The surface this antibody covers on its target, a DUF4275 family protein from an unclassified Exiguobacterium, centers on a helix at the very start of the chain. That helix presents a mix of charged and greasy side chains, flanked by a short stretch of strand and by a later loop that carries a tryptophan. All the structures and binding effects described here were predicted by computer, and none was measured at the bench.

The target sequence: MEQLIRQLTFKRVGVTLVESGGRLLRERWRNTFLDEGRQVRPFLWEQLLESDVKGTKADDAFNRAKTWKCYLFFESSTDIAILDFSQSKLVKRSDFVVWESEYADLYIVDEHMTWTYVVPHEQEYGPYFIKRIKGEPK

The starting antibody Fv, with its heavy (VH) and light (VL) variable domains: VH: QVQLQQSGGGLVQPGGSMKIFCAASGFTFKFADMDWVRQSPEKGLEWVAEIQNKIKDYETYYAESVKGRFTITRDDSKSRMSLQMNSLRAEDTGIYYCSGDVGDVVYWGQGTTVTVSS VL: DIQLTQTPLSLPVSLGDQASISCRSSQSFLIIILIKFLHWYLQKPGQSPKLLIYKASNRASGVPDRFSGSGSGTDFTLKISSVEAEDLGVYFCSQHLGPITFGGGTKLEIK

A model of the two together, with the target as the first chain:
Amino acid sequence: MEQLIRQLTFKRVGVTLVESGGRLLRERWRNTFLDEGRQVRPFLWEQLLESDVKGTKADDAFNRAKTWKCYLFFESSTDIAILDFSQSKLVKRSDFVVWESEYADLYIVDEHMTWTYVVPHEQEYGPYFIKRIKGEPK
Amino acid sequence: QVQLQQSGGGLVQPGGSMKIFCAASGFTFKFADMDWVRQSPEKGLEWVAEIQNKIKDYETYYAESVKGRFTITRDDSKSRMSLQMNSLRAEDTGIYYCSGDVGDVVYWGQGTTVTVSS
Amino acid sequence: DIQLTQTPLSLPVSLGDQASISCRSSQSFLIIILIKFLHWYLQKPGQSPKLLIYKASNRASGVPDRFSGSGSGTDFTLKISSVEAEDLGVYFCSQHLGPITFGGGTKLEIK
């Protein structure tokens, strides 16, 4: 977590740690971005709806979509953070790579659950960017 | 035993160029973030630049006062960091320290004096 | 950038006195993490800075237990319980959360 926060601070991302609330945030995210037919898979990032926005295209889409209030949560940790990108530099996948296994799979979502940026711990996968249109079926 | 051995430095005219070096031993250099910090009587300790480790894709950051004039580089195979300083100004005069951070411990070199004067 | 303000700038003491040095961050932000990136150094004449305290309260290897650090949020303190001659010099706080910044220094000197 410390290495991640340090990197984001270099990128001028505001970071506010929150000790609780991750369960409710995770359930809202799951209901918005997961494919029900994939829920047998072990990691949330493996259960995502289909997206062709991957890799550097996902970084580019995220840089266009990021706002002053986004949520960060993790696969294996109950920690959450609030991220402010309003004054940030451009970011890329390597800005979100950490040593600690409990923070290695991470998920960023806007305040309104309209998009998500997803960084798996396995380097050959992702990052992914998924956008949801309000009212549109999964 | 950890050592950060610095070399280079000396006298240079305004507008000139200089390169200074930092050689590391006693820790795993490729996992450290490496910094240059300078010290002058007028400004005290002042951060100059950082080059990050391989996990952070070797990204570089500069103080606003040196951006565009200074270039930090590293060679992990040689455990060496360098600072190329171009378009030097009198206010760049000071003692330049290399510094390495491996998490809980921060190490400093012995310092290298850079004097920018006519 | 996070600015650090040290007080006092000069701290005259007698040997055996208790000493206290303050470091305050210019940012009134809600990031509780600054404590994990705040460090203290001692610089003796003609030497490079030497790490005393890391992550606000942890003594570096070889540092005597008369040195202690504390603080949270934006306010941090270095204390020396009984000043010895070898403790004289200039003390700096630093933060490493992003671009590194330093306090202006506190000179610990004999009255």
């Amino acid at each position: 977590m410390e290495q991640l926060i340090r990197q984001l601070t270099f990128k001028r991302v505001g970071v506010t740690l929150v000790e609780s609330g991750g369960r409710l945030l995770r359930e809202r995210w799951r209901n918005t971005f997961l494919d029900e037919g994939r829920q047998v898979r072990p990691f949330l990032w493996e259960q995502l709806l289909e997206s062709d926005v991957k890799g550097t295209k996902a970084d580019d889409a995220f840089n266009r979509a990021k706002t002053w209030k986004c949520y960060l949560f993790f696969e294996s940790s109950t920690d959450i953070a609030i991220l402010d990108f309003s004054q940030s530099k451009l970011v890329k996948r390597s800005d979100f790579v950490v040593w600690e296994s409990e923070y290695a799979d991470l998920y960023i979502v806007d305040e309104h659950m309209t998009w998500t940026y997803v960084v798996p711990h396995e380097q050959e996968y992702g990052p992914y960017f998924i956008k949801r249109i309000k009212g549109e079926p999964k | 035993q950890v050592q950060l051995q610095q070399s280079g430095g000396g006298l240079v005219q305004p507008g000139g160029s200089m390169k200074i070096f930092c050689a590391a031993s006693g820790f795993t250099f490729k996992f450290a973030d490496m910094d240059w910090v300078r010290q002058s009587p007028e400004k005290g300790l002042e951060w100059v630049a950082e080059i990050q480790n391989k996990i952070k894709d070797y990204e570089t950051y500069y103080a606003e006062s040196v951006k565009g004039r200074f270039t930090i580089t590293r060679d992990d195979s040689k455990s060496r960091m360098s600072l190329q300083m171009n378009s030097l100004r009198a206010e760049d005069t000071g003692i330049y320290y290399c510094s390495g951070d491996v998490g809980d411990v921060v190490y400093w070199g012995q310092g290298t004096t850079v004097t920018v004067s006519s | 950038d996070i600015q650090l303000t040290q007080t006092p700038l000069s701290l005259p003491v007698s040997l055996g006195d208790q000493a206290s040095i303050s470091c305050r961050s210019s940012q009134s932000f809600l990031i509780i993490i600054l404590i994990k990136f705040l460090h203290w150094y001692l610089q003796k004449p003609g030497q490079s800075p030497k790490l005393l305290i890391y992550k606000a309260s942890n003594r570096a290897s070889g540092v005597p237990d008369r040195f202690s650090g504390s603080g949270s949020g934006t306010d941090f303190t270095l204390k020396i319980s009984s000043v010895e001659a070898e403790d004289l010099g200039v003390y700096f706080c630093s933060q490493h959360l992003g671009p590194i910044t330093f306090g202006g220094g506190t000179k610990l000197e004999i009255k």

Residues are numbered sequentially along each chain, with no antibody numbering scheme, and those without a VH or VL label belong to the target. In the starting model, target R6 formed salt bridges with VH D33 and VH E50, while target F10 was surrounded by VH W47, VH E50, VH Y61 and VL P99. The light chain covered the beginning of the helix around E2, and the heavy chain reached over to V97 and W99 in the loop. Each candidate was built from the best design so far, the current lead, and judged against it.

The first candidate combined VH F31→K in CDR-H1 with VL H96→N in CDR-L3, and in the predictions it behaved much like the starting design. The lysine rested against target W99 as the phenylalanine had, and the asparagine kept a backbone hydrogen bond with target R6. Elsewhere, VH I55 picked up target V98 and VL G98 gained a backbone hydrogen bond with R6, while VL I33 lost touch with target I5. These shifts brought no net benefit, and neither swap was kept.

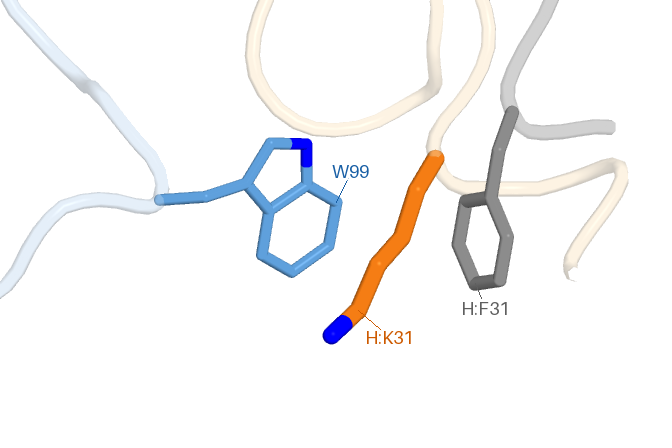
VH F31→K beside target W99, with the old side chain in gray, the new one in orange and the target in blue. The close-ups each come from a single predicted structure, whose polar contacts are dashed; the text goes by what most predictions agree on, which may be fewer bonds.

Next came VH F31→K alone, and its computed effect on binding was neutral. Contact with target W99 survived again, although VH W47 no longer lay against target F10. Lysine has a long hydrocarbon stem that can lie along an aromatic ring, which may be why it could stand in for phenylalanine. The starting design remained the current lead.

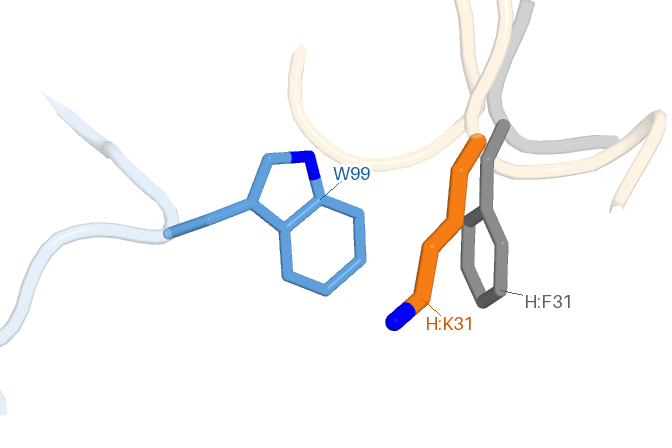
The single swap VH F31→K next to target W99.

Swapping in VL I32→T, in CDR-L1, was predicted to leave the antibody an equally good binder. The isoleucine had made no consistent contact with the target, and the smaller, more polar threonine only grazed L17 on the target's strand. With little apparently lost or gained, the swap was set aside.

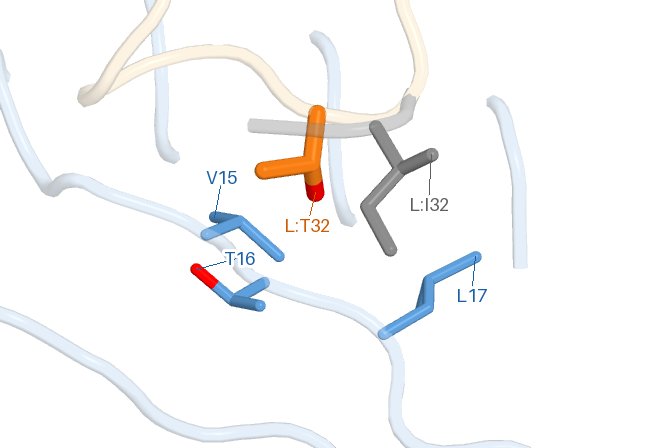
VL I32→T near target V15, T16 and L17, with the old binder overlaid on the new pose.

A candidate pairing VH F31→K with VH K56→N, in CDR-H2, was evaluated next, and the prediction was favorable. VH K31 stayed against target W99. The lysine at VH 56 had held a positive charge close to target R6, whereas the neutral asparagine nestled against target Q7, hydrogen bonding to it and to the backbone of S94 and V97. VH N53 and VH I55 also gained contact with target W99 and V98, respectively, while VH Q52 gave up its hydrogen bond to Q7.

An amide can both donate and accept hydrogen bonds, which suits a spot lined with exposed backbone. Since VH F31→K had been neutral alone, the asparagine was the likelier source of the gain. Both swaps went into the new lead.

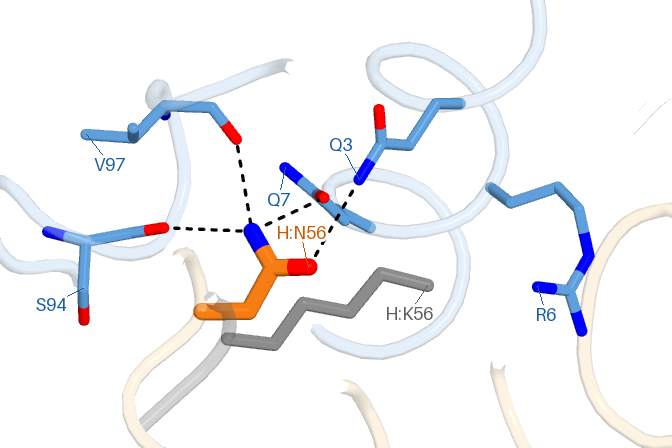
VH K56→N among target Q3, R6, Q7, S94 and V97.

After VH N53→T in CDR-H2 and VL F37→Y in CDR-L1 were made together, predicted binding deteriorated. The threonine only brushed target W99, where the asparagine had sat snugly. The tyrosine kept the phenylalanine's contacts with target E2, I5 and R6 and added a hydrogen bond to the E2 backbone, and VH Q52 and VH Y61 gained hydrogen bonds to target Q7. Looser packing on W99 or the cost of accommodating a hydroxyl might have outweighed those additions, but the blame could not be assigned to either swap. Both were dropped.

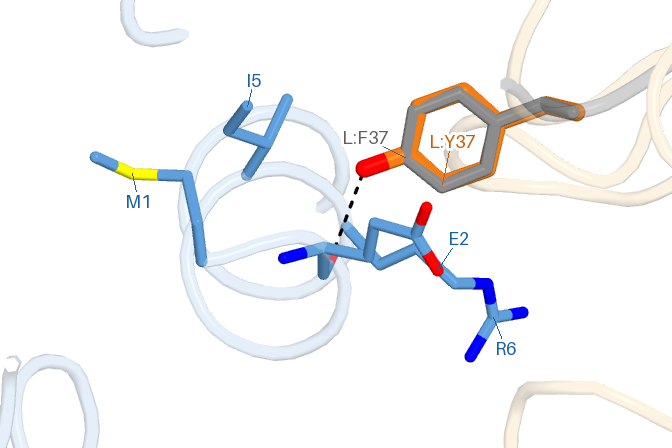
VL F37→Y with target M1, E2, I5 and R6.

Once VL F37→D was in the sequence, expected affinity was far lower. The phenylalanine had lain across target E2, I5 and R6, but with aspartate the complex could not be modelled reliably, so there were no new contacts to read. Plausibly, removing a broad nonpolar ring and placing a negative charge near E2 was too much for this patch. The current lead kept its phenylalanine.

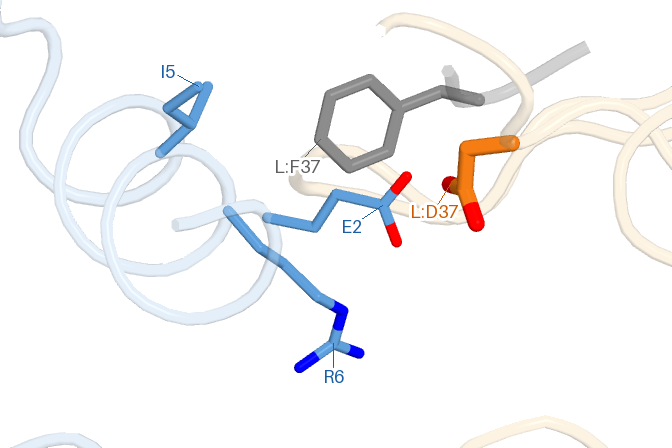
VL F37→D with target E2, I5 and R6.

VL I32→T was then tried on the current lead, and the candidate behaved as an improved binder in the predictions. Here the isoleucine had skimmed target L17, while the threonine settled against T16 and L17 and hydrogen bonded to the L17 backbone. VL K36 also reached L17, and VH D104 no longer sat close to the like charge of target E2.

Threonine offers a methyl group for packing and a hydroxyl for a strand's free backbone groups. The same swap had been neutral in the starting design, so the heavy chain changes may have shifted the pose enough to bring the strand within reach. It was carried forward.

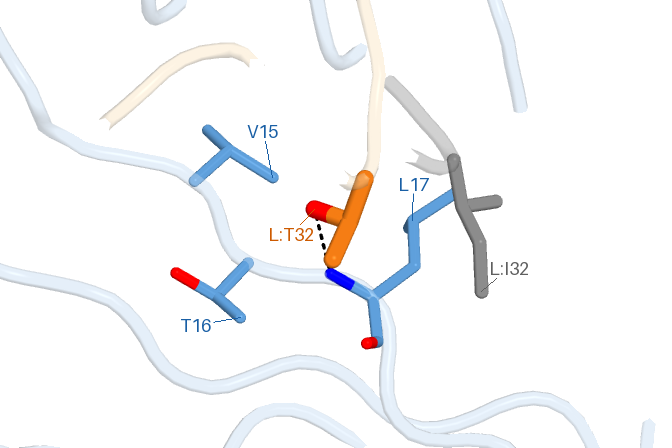
VL I32→T alongside target V15, T16 and L17, with the old binder superimposed on the new pose.

For VL H96→N on its own, the modelled effect on binding was negligible. Histidine and asparagine both made the backbone hydrogen bond with target R6, suggesting that this contact depended little on which of the side chains was present. The histidine stayed.

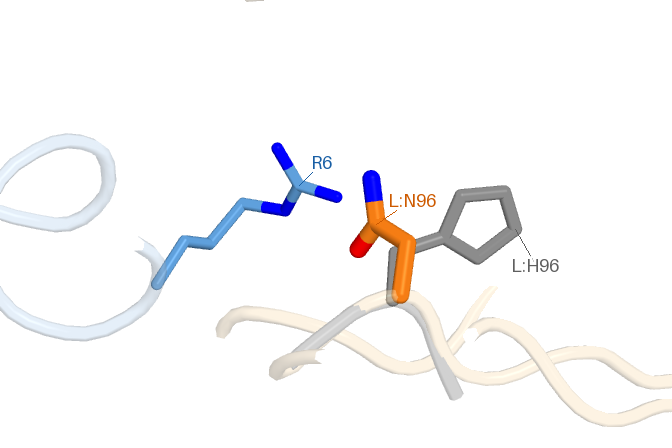
VL H96→N beside target R6.

Swapping in VH D57→S, in CDR-H2, was predicted to make a much weaker binder. The aspartate had formed a salt bridge with target K92, and the serine managed only a glancing contact with S94. Across the interface, VL T32 lost its packing and hydrogen bond with target L17, and VL K36 lost its salt bridge with E2. The charge pair may have helped hold the whole Fv in position. The swap was rejected.

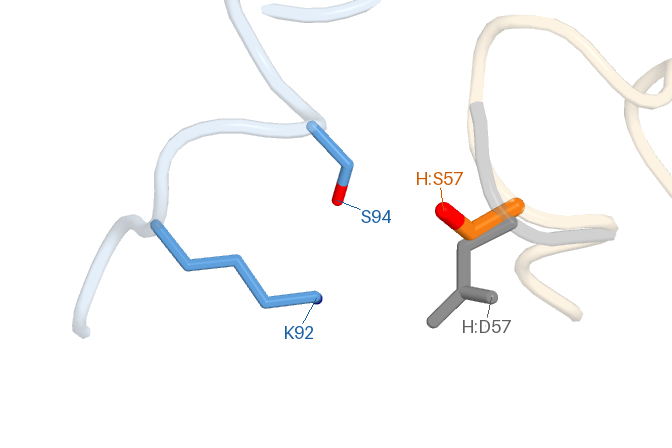
VH D57→S near target K92 and S94.

When VL G98→D in CDR-L3 was evaluated, the computed verdict was strongly unfavorable. The glycine had made only faint contact with target R6, T9 and F10, and the aspartate candidate yielded no trustworthy binding pose. Glycine fits tight spaces and allows unusual backbone angles, so a charged side chain may have crowded the helix or distorted the CDR, though the contacts could not settle this. The glycine was retained.

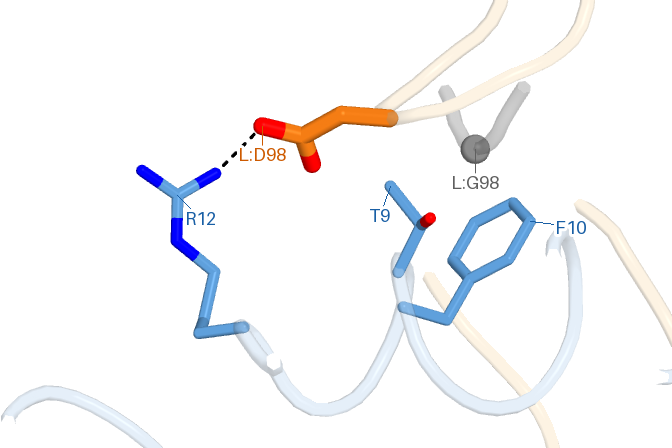
VL G98→D near target T9, F10 and R12.

With VH N56→K, which restored the original residue, predicted binding fell sharply. The asparagine had been hydrogen bonding to target Q3 and Q7 and to the backbone of S94 and V97, while the lysine merely leaned on Q7. VH Q52 and VH Y61 gained hydrogen bonds to Q7, and VL G98 a backbone one with R6, but VL T32 lost its packing on L17 and VL K36 its salt bridge with E2. This reversal isolated VH 56 and supported the asparagine as the source of the earlier gain. The current lead stood.

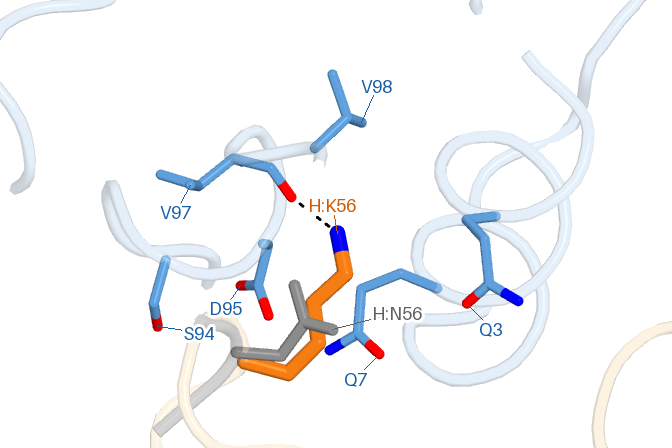
VH N56→K among target Q3, Q7, S94, D95, V97 and V98.

With VH Q52→N in place in CDR-H2, expected affinity was essentially unchanged. The glutamine had lightly touched target Q7 and F10, and the shorter asparagine just reached Q7. VH D101 gained a salt bridge with target R6, but VL K36 lost its own with E2, and VH D104 moved near that same acidic residue. These changes may have cancelled out, and the swap was not kept.

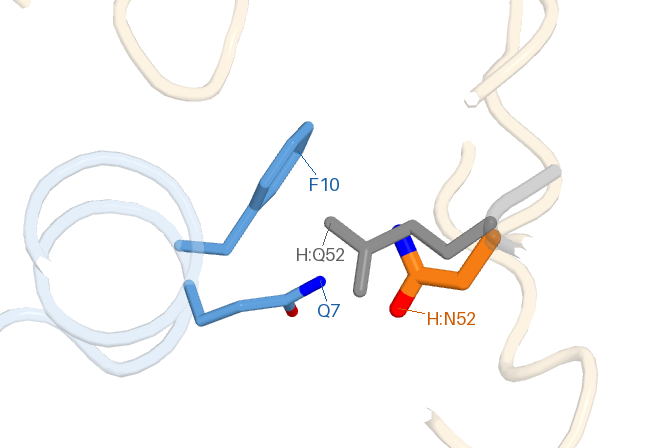
VH Q52→N beside target Q7 and F10.

The candidate with VH N56→L behaved as a badly compromised binder in the predictions. Leucine is close to asparagine in size, but its side chain cannot hydrogen bond, and it hardly met target Q7 and S94. VH K31 and VH N53 lost their respective packing and hydrogen bond with target W99, and VH I55 slipped off V98. New contacts with Q7 and K92 elsewhere in the heavy chain did not compensate. Because both leucine and lysine fared poorly, the asparagine's value probably lay in its hydrogen bonds, beyond simply removing a charge, and it stayed.

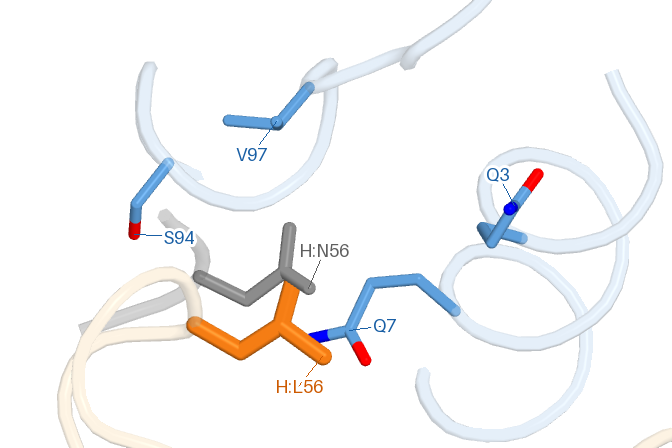
VH N56→L among target Q3, Q7, S94 and V97.

The computed effect of VH D101→L, in CDR-H3, was favorable. The aspartate had made no lasting target contact in the current lead, whereas the leucine lay against target R6. With that arginine's charge already served by VH D33 and VH E50, a nonpolar neighbor may have been more useful than another acid. The gain came even though VH D104 moved close to the like charge of target E2, and the swap was kept.

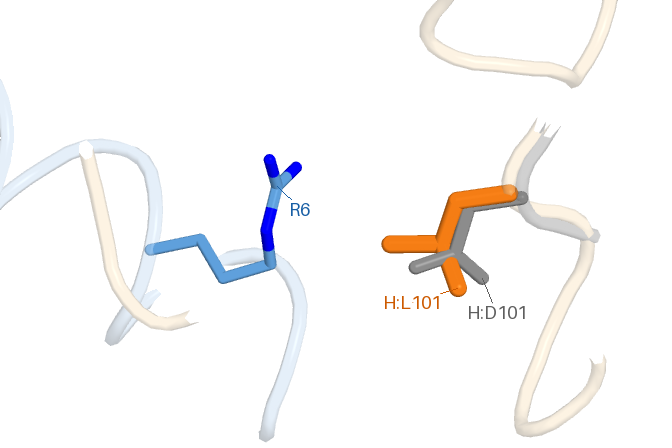
VH D101→L beside target R6.

That candidate was the best overall, carrying VH F31→K, VH K56→N, VH D101→L and VL I32→T. It was predicted to bind far better than the starting design, and its interface was modelled with confidence.

Its sequence: VH: QVQLQQSGGGLVQPGGSMKIFCAASGFTFKKADMDWVRQSPEKGLEWVAEIQNKINDYETYYAESVKGRFTITRDDSKSRMSLQMNSLRAEDTGIYYCSGLVGDVVYWGQGTTVTVSS VL: DIQLTQTPLSLPVSLGDQASISCRSSQSFLITILIKFLHWYLQKPGQSPKLLIYKASNRASGVPDRFSGSGSGTDFTLKISSVEAEDLGVYFCSQHLGPITFGGGTKLEIK

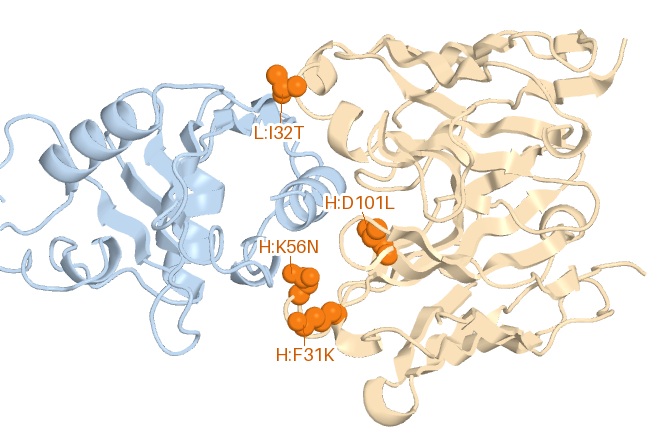
The whole final complex, with the target in pale blue, the binder in pale orange and the side chains that differ from the start as orange spheres.

Against this target, the predictions favor a binder that grips the first helix and makes hydrogen bonds to the backbone around it. On the helix, that means acids at VH 33 and VH 50 for target R6, with leucine at VH 101 and phenylalanine at VL 37 packed alongside. Aromatic rings at VH 47 and VH 61 cover target F10, and lysines at VL 36 and VL 55 pair with E2. Around the helix, the models favor small polar side chains: asparagine at VH 56 to link Q7 with the backbone of S94 and V97, and, in that setting, threonine at VL 32 for the backbone of L17. Target W99 is covered by VH N53, VH I55 and VH 31, where either lysine or phenylalanine served. Aspartate at VH 57 also looks worth keeping, although VH E59 was the partner of target K92 in the final model.

The predictions argue against aspartate at VL 37 or in place of the glycine at VL 98, serine at VH 57, and the combination of threonine at VH 53 with tyrosine at VL 37. At VH 56 they disfavor both a long positive side chain and a greasy one, preferring a short amide that can meet the target's backbone.